Q: The target is a response regulator receiver protein from Cyanophyceae, and the binder is a 92-residue minibinder.
Target sequence: MKQILVIDDDAGIRDIIRFSLIALTDWNVLTAASGEEGLTIAYLHQPDAILLDMMMPNMDGAMTFEQLQVNEQTCNIPTILLTAKASPSEQLLKQGIKGWIVKPFKAKLLAAQIRAILHWQ
Starting binder sequence: SEIEEVEEEAKHPTMASLKKLERMLDELLDEAKGADAGDKALIRRLERKFKRLGSINAEAYDKVRGDPKMHRQAMKSFRVFLRIHEALMALQ

This is the structural model for those sequences.
Amino acid sequence: MKQILVIDDDAGIRDIIRFSLIALTDWNVLTAASGEEGLTIAYLHQPDAILLDMMMPNMDGAMTFEQLQVNEQTCNIPTILLTAKASPSEQLLKQGIKGWIVKPFKAKLLAAQIRAILHWQ
Amino acid sequence: SEIEEVEEEAKHPTMASLKKLERMLDELLDEAKGADAGDKALIRRLERKFKRLGSINAEAYDKVRGDPKMHRQAMKSFRVFLRIHEALMALQ
């Protein structure tokens, strides 16, 4: 059973993602409302993947990903970005993100997009 | 059946069909909260209904997310759905 951590400060987006994944998969879904909370949960719970929103107050998605990468306990957790832009910056691609999902996304397709990016069955 | 009706309606949702989905989810929540953890057959039946209504609600949402009024109605169903999930997890 896969475990996914969703890091997004928007409660509505967290609910939609959680709902979509619970309805369409057997995955366990953890949520965080900030980058700082997300780092703690990633470290303690060791999710199989992270969905990371790019636009958050204080600690944005780029800063959060950087902190995930410098921590030996979390640097190998595959991370997918949630972004309004068509693609992430070249710097983020070089840092090793696994892919991205453009917002707004279709709730019923979210699990399939994650599987495709991560090469999950 | 009523589930088959809302499944077909989810292809072209209306405010009425979205409210019907919420009512069906509210009823499922009541069933889950009242269920005996030892009644495994009931729990399995509730889990199947939960997944079926979840899929139906996801399709309806994809069709209505651009309309602010229908979006708010669909979000009510999402919140009830999450409460059902918590209730079913408590039966394990």
The structures come from a prediction model, and each mutation's effect is computed by comparing that model's interface scores, so nothing here is measured. Step 1 is K to T at position 51, in the binder's helix 3. Give me a call: keep, cut, or indifferent?

A: Cut; binding is predicted to worsen, and the starting binder remains the running best. The model finds no trustworthy placement for the binder with either residue, so there are no contacts to explain the result. What is certain is the chemistry: T is shorter than K and has no positive charge.

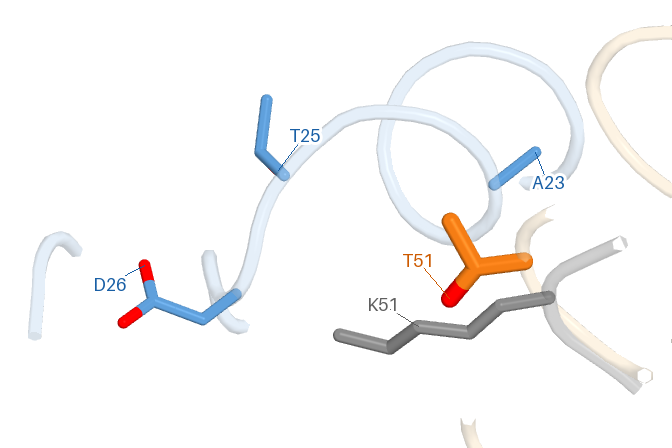
K to T at position 51 on the binder, with the old side chain in gray, the new one in orange, and target residues A23, T25 and D26 in blue. Only one of the repeated predictions is pictured each time, with dashes for its possible hydrogen bonds; the text goes by what most predictions agree on, which may be fewer bonds.

Q: Step 2 is Y to M at position 61, also in helix 3. I only have budget for variants that improve binding. Does it qualify?

A: It doesn't; predicted binding goes down, and Y61 stays. M is greasy and flexible but lacks the aromatic ring and hydroxyl of Y. Whether either feature matters here can't be read from the model, which still gives no dependable placement.

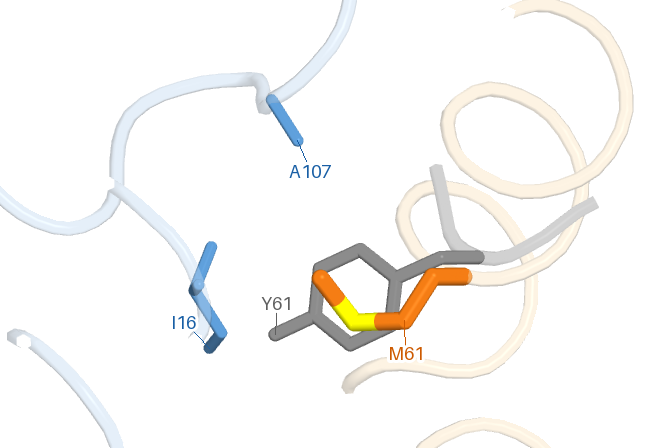
Y to M at position 61 on the binder, near target residues I16 and A107.

Q: Step 3 moves to the loop after helix 3, with R to S at position 65. Does it strengthen how the binder holds onto the target?

A: No, binding is predicted to stay roughly where it was, so the running best keeps R65. The mutation swaps a long, positively charged side chain for a small polar one. With the binder's position still unsettled, the contacts can't say why that makes so little difference.

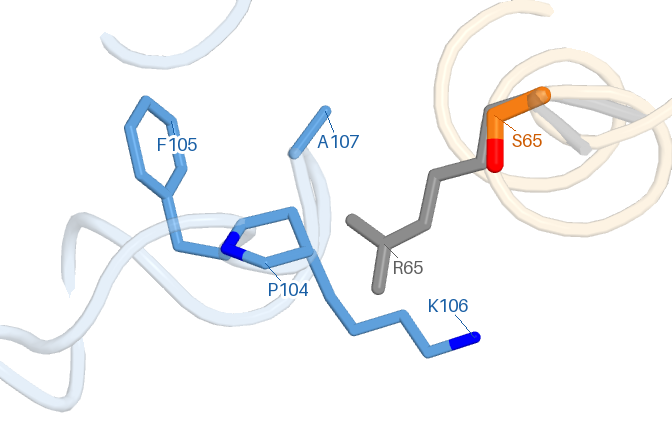
R to S at position 65 on the binder, near target residues P104, F105, K106 and A107.

Q: Step 4 is F to E at position 81, in helix 4. Could you give me your verdict: a help, a hindrance, or neither for binding the target?

A: A hindrance, by the model's reckoning, and F81 is retained. E puts a negative charge where there was a large greasy ring. That would be costly if this position faces a greasy patch of the target, but no reliable interface is available yet to confirm it.

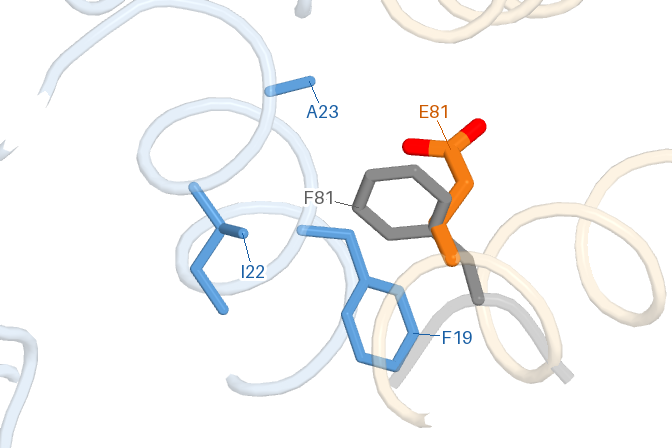
F to E at position 81 on the binder, near target residues F19, I22 and A23.

Q: Step 5 goes the other way, with E to F at position 59 in helix 3. How's binding affected?

A: Negatively, according to the prediction, so E59 stays in the running best. The mutation removes a negative charge and adds an aromatic ring. A lost attraction to a positively charged target residue is possible, but the uncertain placement shows no such contact.

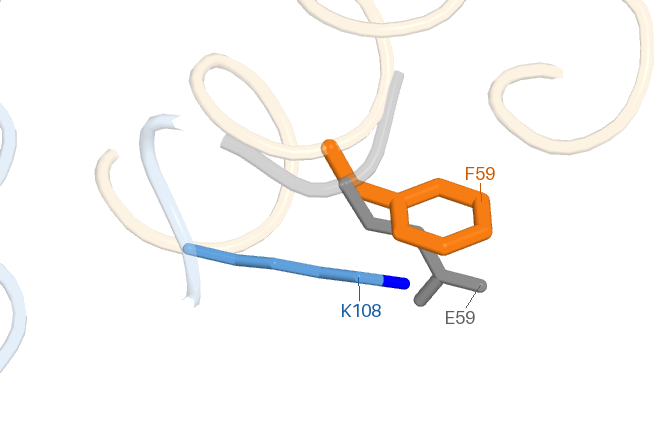
E to F at position 59 on the binder, near target residue K108.

Q: Step 6 is A to V at position 58, one residue earlier in helix 3. Keep, cut, or indifferent?

A: Keep; binding is predicted to improve, and V58 joins the running best. The model now places the binder with confidence, and V58 rests against the target's F19, A107 and K108. The likely reason is size: V offers more greasy surface than A. The earlier contacts of A58 are unknown, so the gain can't be traced contact by contact.

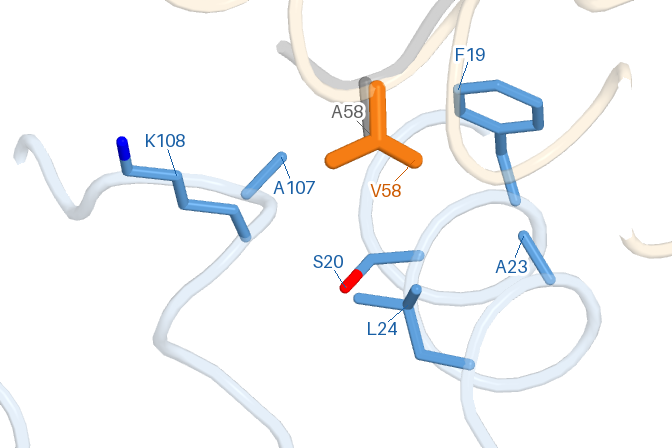
A to V at position 58 on the binder, near target residues F19, S20, A23, L24, A107 and K108.

Q: Step 7, on the binder carrying V58, is H to F at position 85 in helix 4. Does it qualify as an improvement?

A: It doesn't; predicted binding is flat, and H85 stays. H85 sits against the target's I22, and F85 does the same. Elsewhere, the binder's F78 loses its contact with the target's I16. The extra greasy character of F seems to buy nothing here, perhaps because the contact at this position is unchanged.

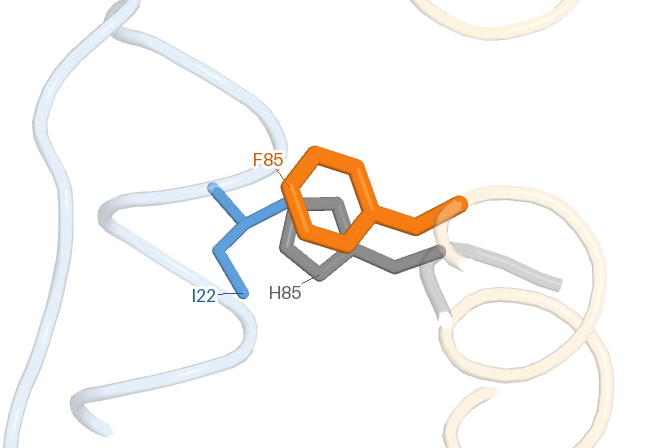
H to F at position 85 on the binder, near target residue I22.

Q: Step 8 returns to the loop, with R to M at position 65. Does this one strengthen the binder's hold?

A: Yes, the model predicts much stronger binding, and M65 is carried forward. R65 has a side-chain hydrogen bond to the backbone of the target's F105, but it also lies against K106, another positive charge. M65 gives up that hydrogen bond and touches P104 instead. Around it, the binder's V58 gains L24, D62 gains a backbone hydrogen bond to K106, and K63 no longer sits close to the like-charged K108.

Losing the charge clash probably helps, but it can't be the whole story: S at this position also removes the charge, and it was flat on the starting binder. The greasy reach of M is a plausible extra.

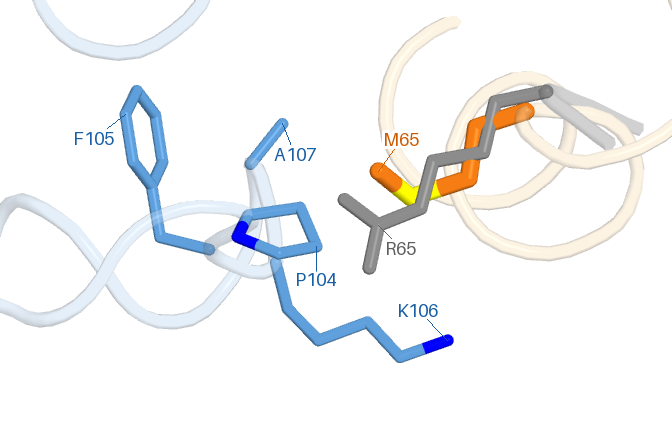
R to M at position 65 on the binder, near target residues P104, F105, K106 and A107.

Q: Step 9 is E to K at position 59, with V58 and M65 in place. Your verdict: a help, a hindrance, or neither?

A: A severe hindrance, as modelled, so E59 remains. E59 forms a salt bridge with the target's K108, while K59 has no lasting contact with the target. The binder's D62 also loses its packing against K108. The likely cause is charge: K brings a positive side chain towards a positive target residue.

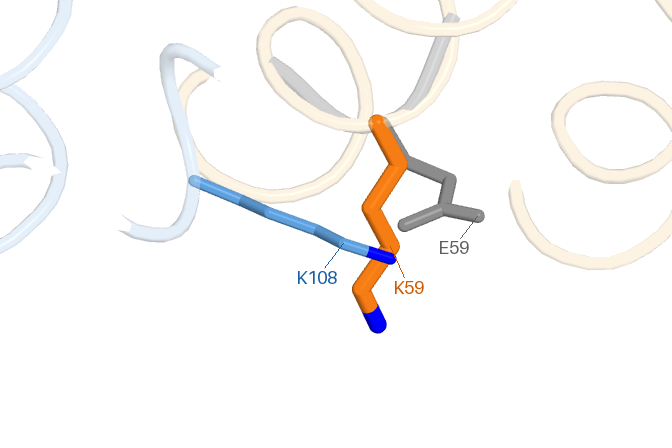
E to K at position 59 on the binder, near target residue K108.

Q: Step 10 is F to I at position 78, in helix 4. How's binding affected?

A: Very positively, in the prediction, and I78 enters the running best. F78 touches the target's I16 and F19; I78 touches D15 and F19. The binder's Y61 and L82 both gain contact with F19, although E59 loses its salt bridge with K108. A reasonable inference is that the smaller I leaves room for its neighbors to share F19.

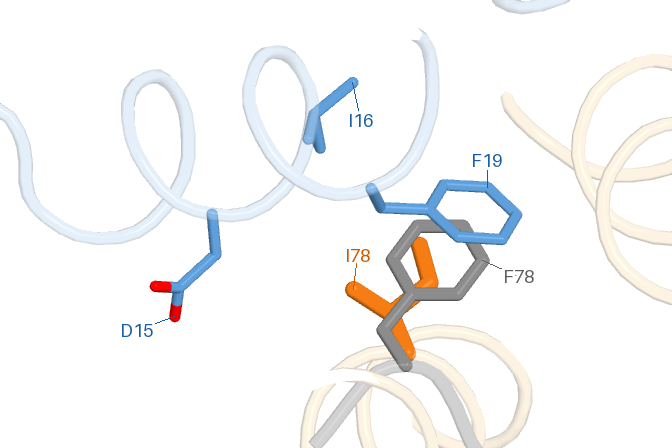
F to I at position 78 on the binder, near target residues D15, I16 and F19.

Q: Step 11, on the binder with V58, M65 and I78, is A to E at position 41, near the start of helix 3. Keep, cut, or indifferent?

A: Indifferent; predicted binding is flat, and A41 stays. Neither residue has a lasting contact with the target, which fits the result. The binder's R79 does pick up a salt bridge with the target's D15, but with no overall gain.

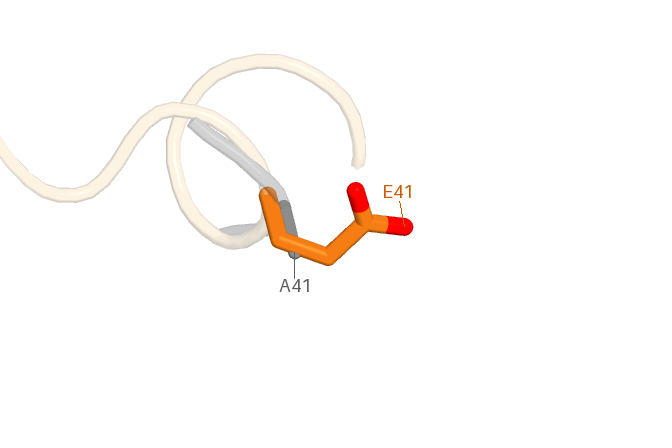
A to E at position 41 on the binder, with no target residue close enough to be drawn.

Q: Step 12 is K to E at position 51. Does it earn a place in the budget?

A: It doesn't; binding is predicted to go down, and K51 is kept. The side chain of K51 hydrogen-bonds to the backbone of the target's I22 and T25. E51 makes no steady contact, and the binder's Y61 also loses F19, while M65 gains F105. Losing those two hydrogen bonds is the likeliest cost, and T, which is shorter than K, also did worse here.

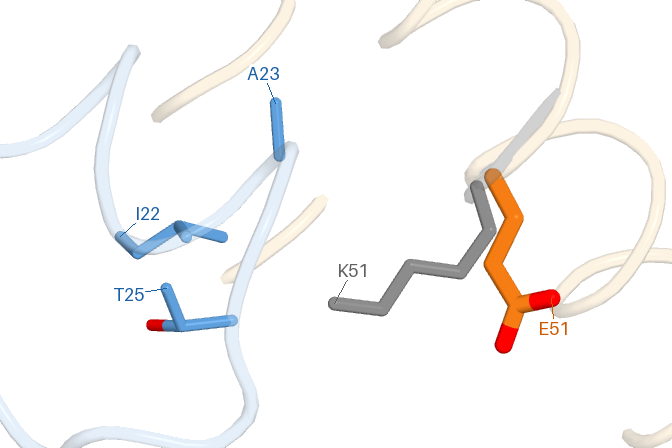
K to E at position 51 on the binder, near target residues I22, A23 and T25.

Q: Step 13 is N to L at position 57, in helix 3. Does it strengthen binding?

A: No, binding is predicted to get much weaker, so N57 stays. Both N57 and L57 touch the target's F19, so that contact doesn't explain the drop. The whole binder docks differently with L57, which suggests that the bulkier, greasy side chain doesn't suit the original arrangement.

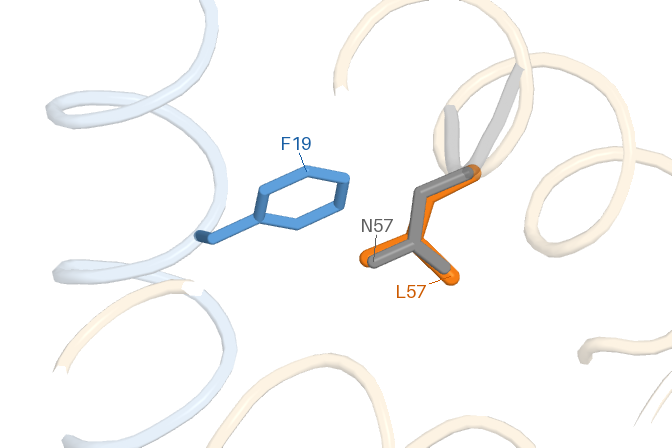
N to L at position 57, with the old binder laid onto the new pose, near target residue F19.

Q: Step 14 is Y to L at position 61. A help, a hindrance, or neither?

A: Neither, really, by the model's estimate, and Y61 remains. Y61 touches the target's I16, F19 and A107; L61 keeps the first two. The binder's E59 regains its salt bridge with K108, but D62 loses its backbone hydrogen bond to K106 and its packing on K108. These gains and losses may roughly cancel.

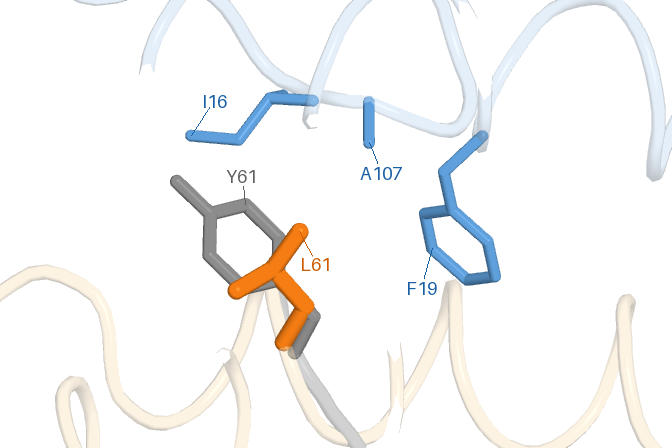
Y to L at position 61 on the binder, near target residues I16, F19 and A107.

Q: Step 15 is H to V at position 85. How's binding affected?

A: It isn't, really, as far as the model can tell, so H85 stays. V85 still touches the target's I22, as H85 does and as F85 did. The binder loses Y61's contact with F19 and E86's salt bridge with R18, yet the prediction barely responds, and the contacts don't say why.

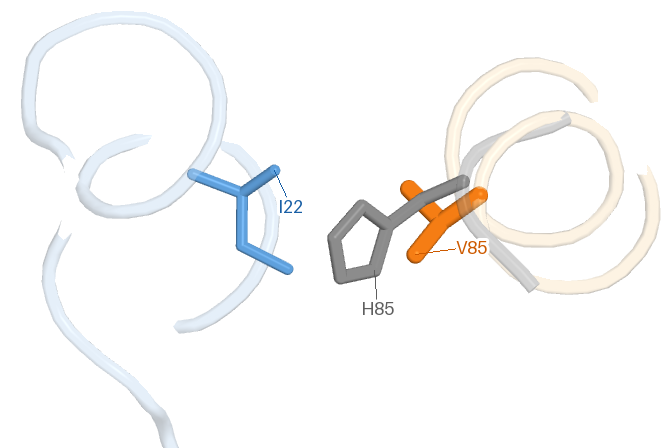
H to V at position 85 on the binder, near target residue I22.

Q: Step 16 is L to V at position 82, in helix 4. Keep, cut, or indifferent?

A: Cut; binding is expected to worsen, and L82 stays. L82 lies against the target's D15, R18 and F19, while the shorter V82 keeps only R18 and F19. New contacts from the binder's M75 to G12 and I78 to I16 don't make up for it. Lost reach is the probable reason.

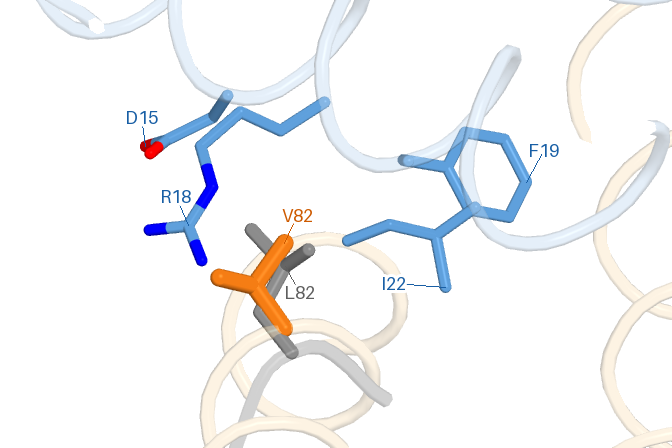
L to V at position 82 on the binder, near target residues D15, R18, F19 and I22.

Q: Step 17 is E to G at position 59. Does it qualify?

A: It doesn't; predicted binding goes down, and E59 is retained. In the running best, E59 only just reaches the target's K108, and G59 has no side chain to reach with. The binder's Y61 also loses F19, and D62 loses K108. Losing a negative charge near K108 probably contributes, in keeping with the poor results for F and K here.

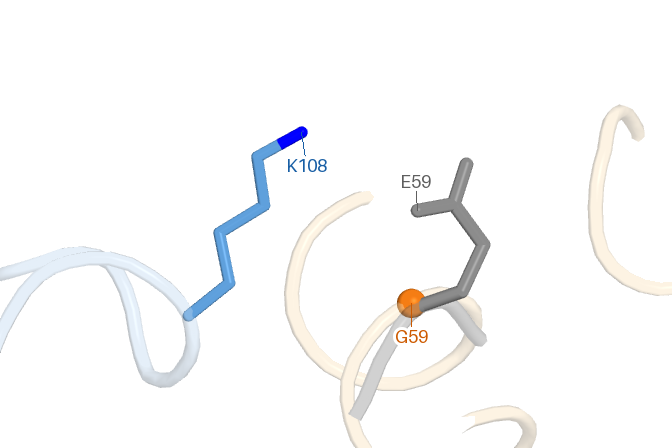
E to G at position 59 on the binder, near target residue K108.

Q: Step 18 is E to D at position 27, in helix 2. Does it strengthen the hold?

A: No, binding is predicted to stay about the same, so E27 stays. Neither residue has a steady contact with the target, and the negative charge is preserved, so little change is unsurprising.

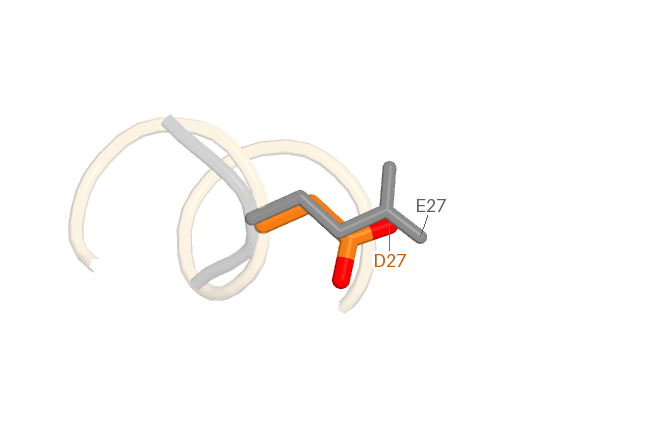
E to D at position 27 on the binder, with no target residue close enough to be drawn.

Q: Step 19 is D to E at position 62, near the end of helix 3. A help, a hindrance, or neither?

A: A marked hindrance, in the model's view, and D62 stays. D62 packs on the target's K106, A107 and K108, its side chain hydrogen-bonds to the backbone of A107 and K108, and its own backbone bonds to K106. E62 keeps the packing but only the hydrogen bond to A107. Nearby, V58 loses A107, Y61 loses F19 and I78 loses D15. The charge is the same, so the longer side chain is the likely problem.

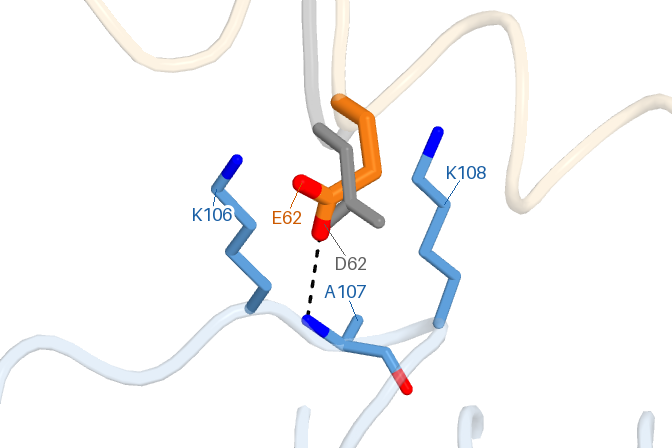
D to E at position 62 on the binder, near target residues K106, A107 and K108.

Q: Which binder comes out on top, and what does this target want?

A: The overall best is the starting binder with V58, M65 and I78, and its predicted binding is far better than the start's.
Final binder sequence: SEIEEVEEEAKHPTMASLKKLERMLDELLDEAKGADAGDKALIRRLERKFKRLGSINVEAYDKVMGDPKMHRQAMKSIRVFLRIHEALMALQ

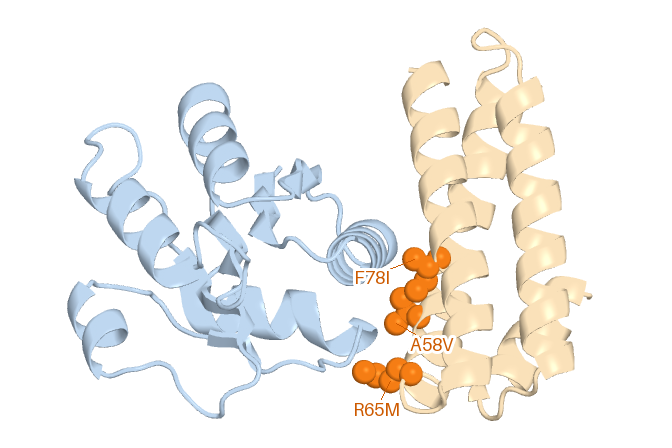
The whole final complex, with the target in pale blue, the binder in pale orange, and the side chains that differ from the start as orange spheres.

Q: What should I carry into the next binder?

A: The predictions favor greasy side chains from helices 3 and 4 around the target's F19, I16 and I22. V at 58 is preferred to A, I at 78 to F, and L at 82 to V, so fit matters as well as greasiness. F81 touches F19, I22 and A23, and replacing it with E is predicted to hurt. Position 61 is less clear: L matches Y, while M did worse, though only on the poorly placed starting binder.

The target's 104 to 108 stretch carries positive charges at K106 and K108. The predictions favor M over R at 65, and a negative charge at 59, where F, K and G all do worse. At 62, D is strongly preferred to E, so length counts there as well as charge. K51 is worth keeping for its hydrogen bonds to the backbone of I22 and T25, and N57 is better left alone than replaced with L.

Position 85 tolerates H, F or V against I22. The mutations tried at 27 and 41, away from the target, change little. What to avoid, then, is positive charge facing K106 or K108, a negative charge at 81 or 51, and bulk that shifts the whole binder.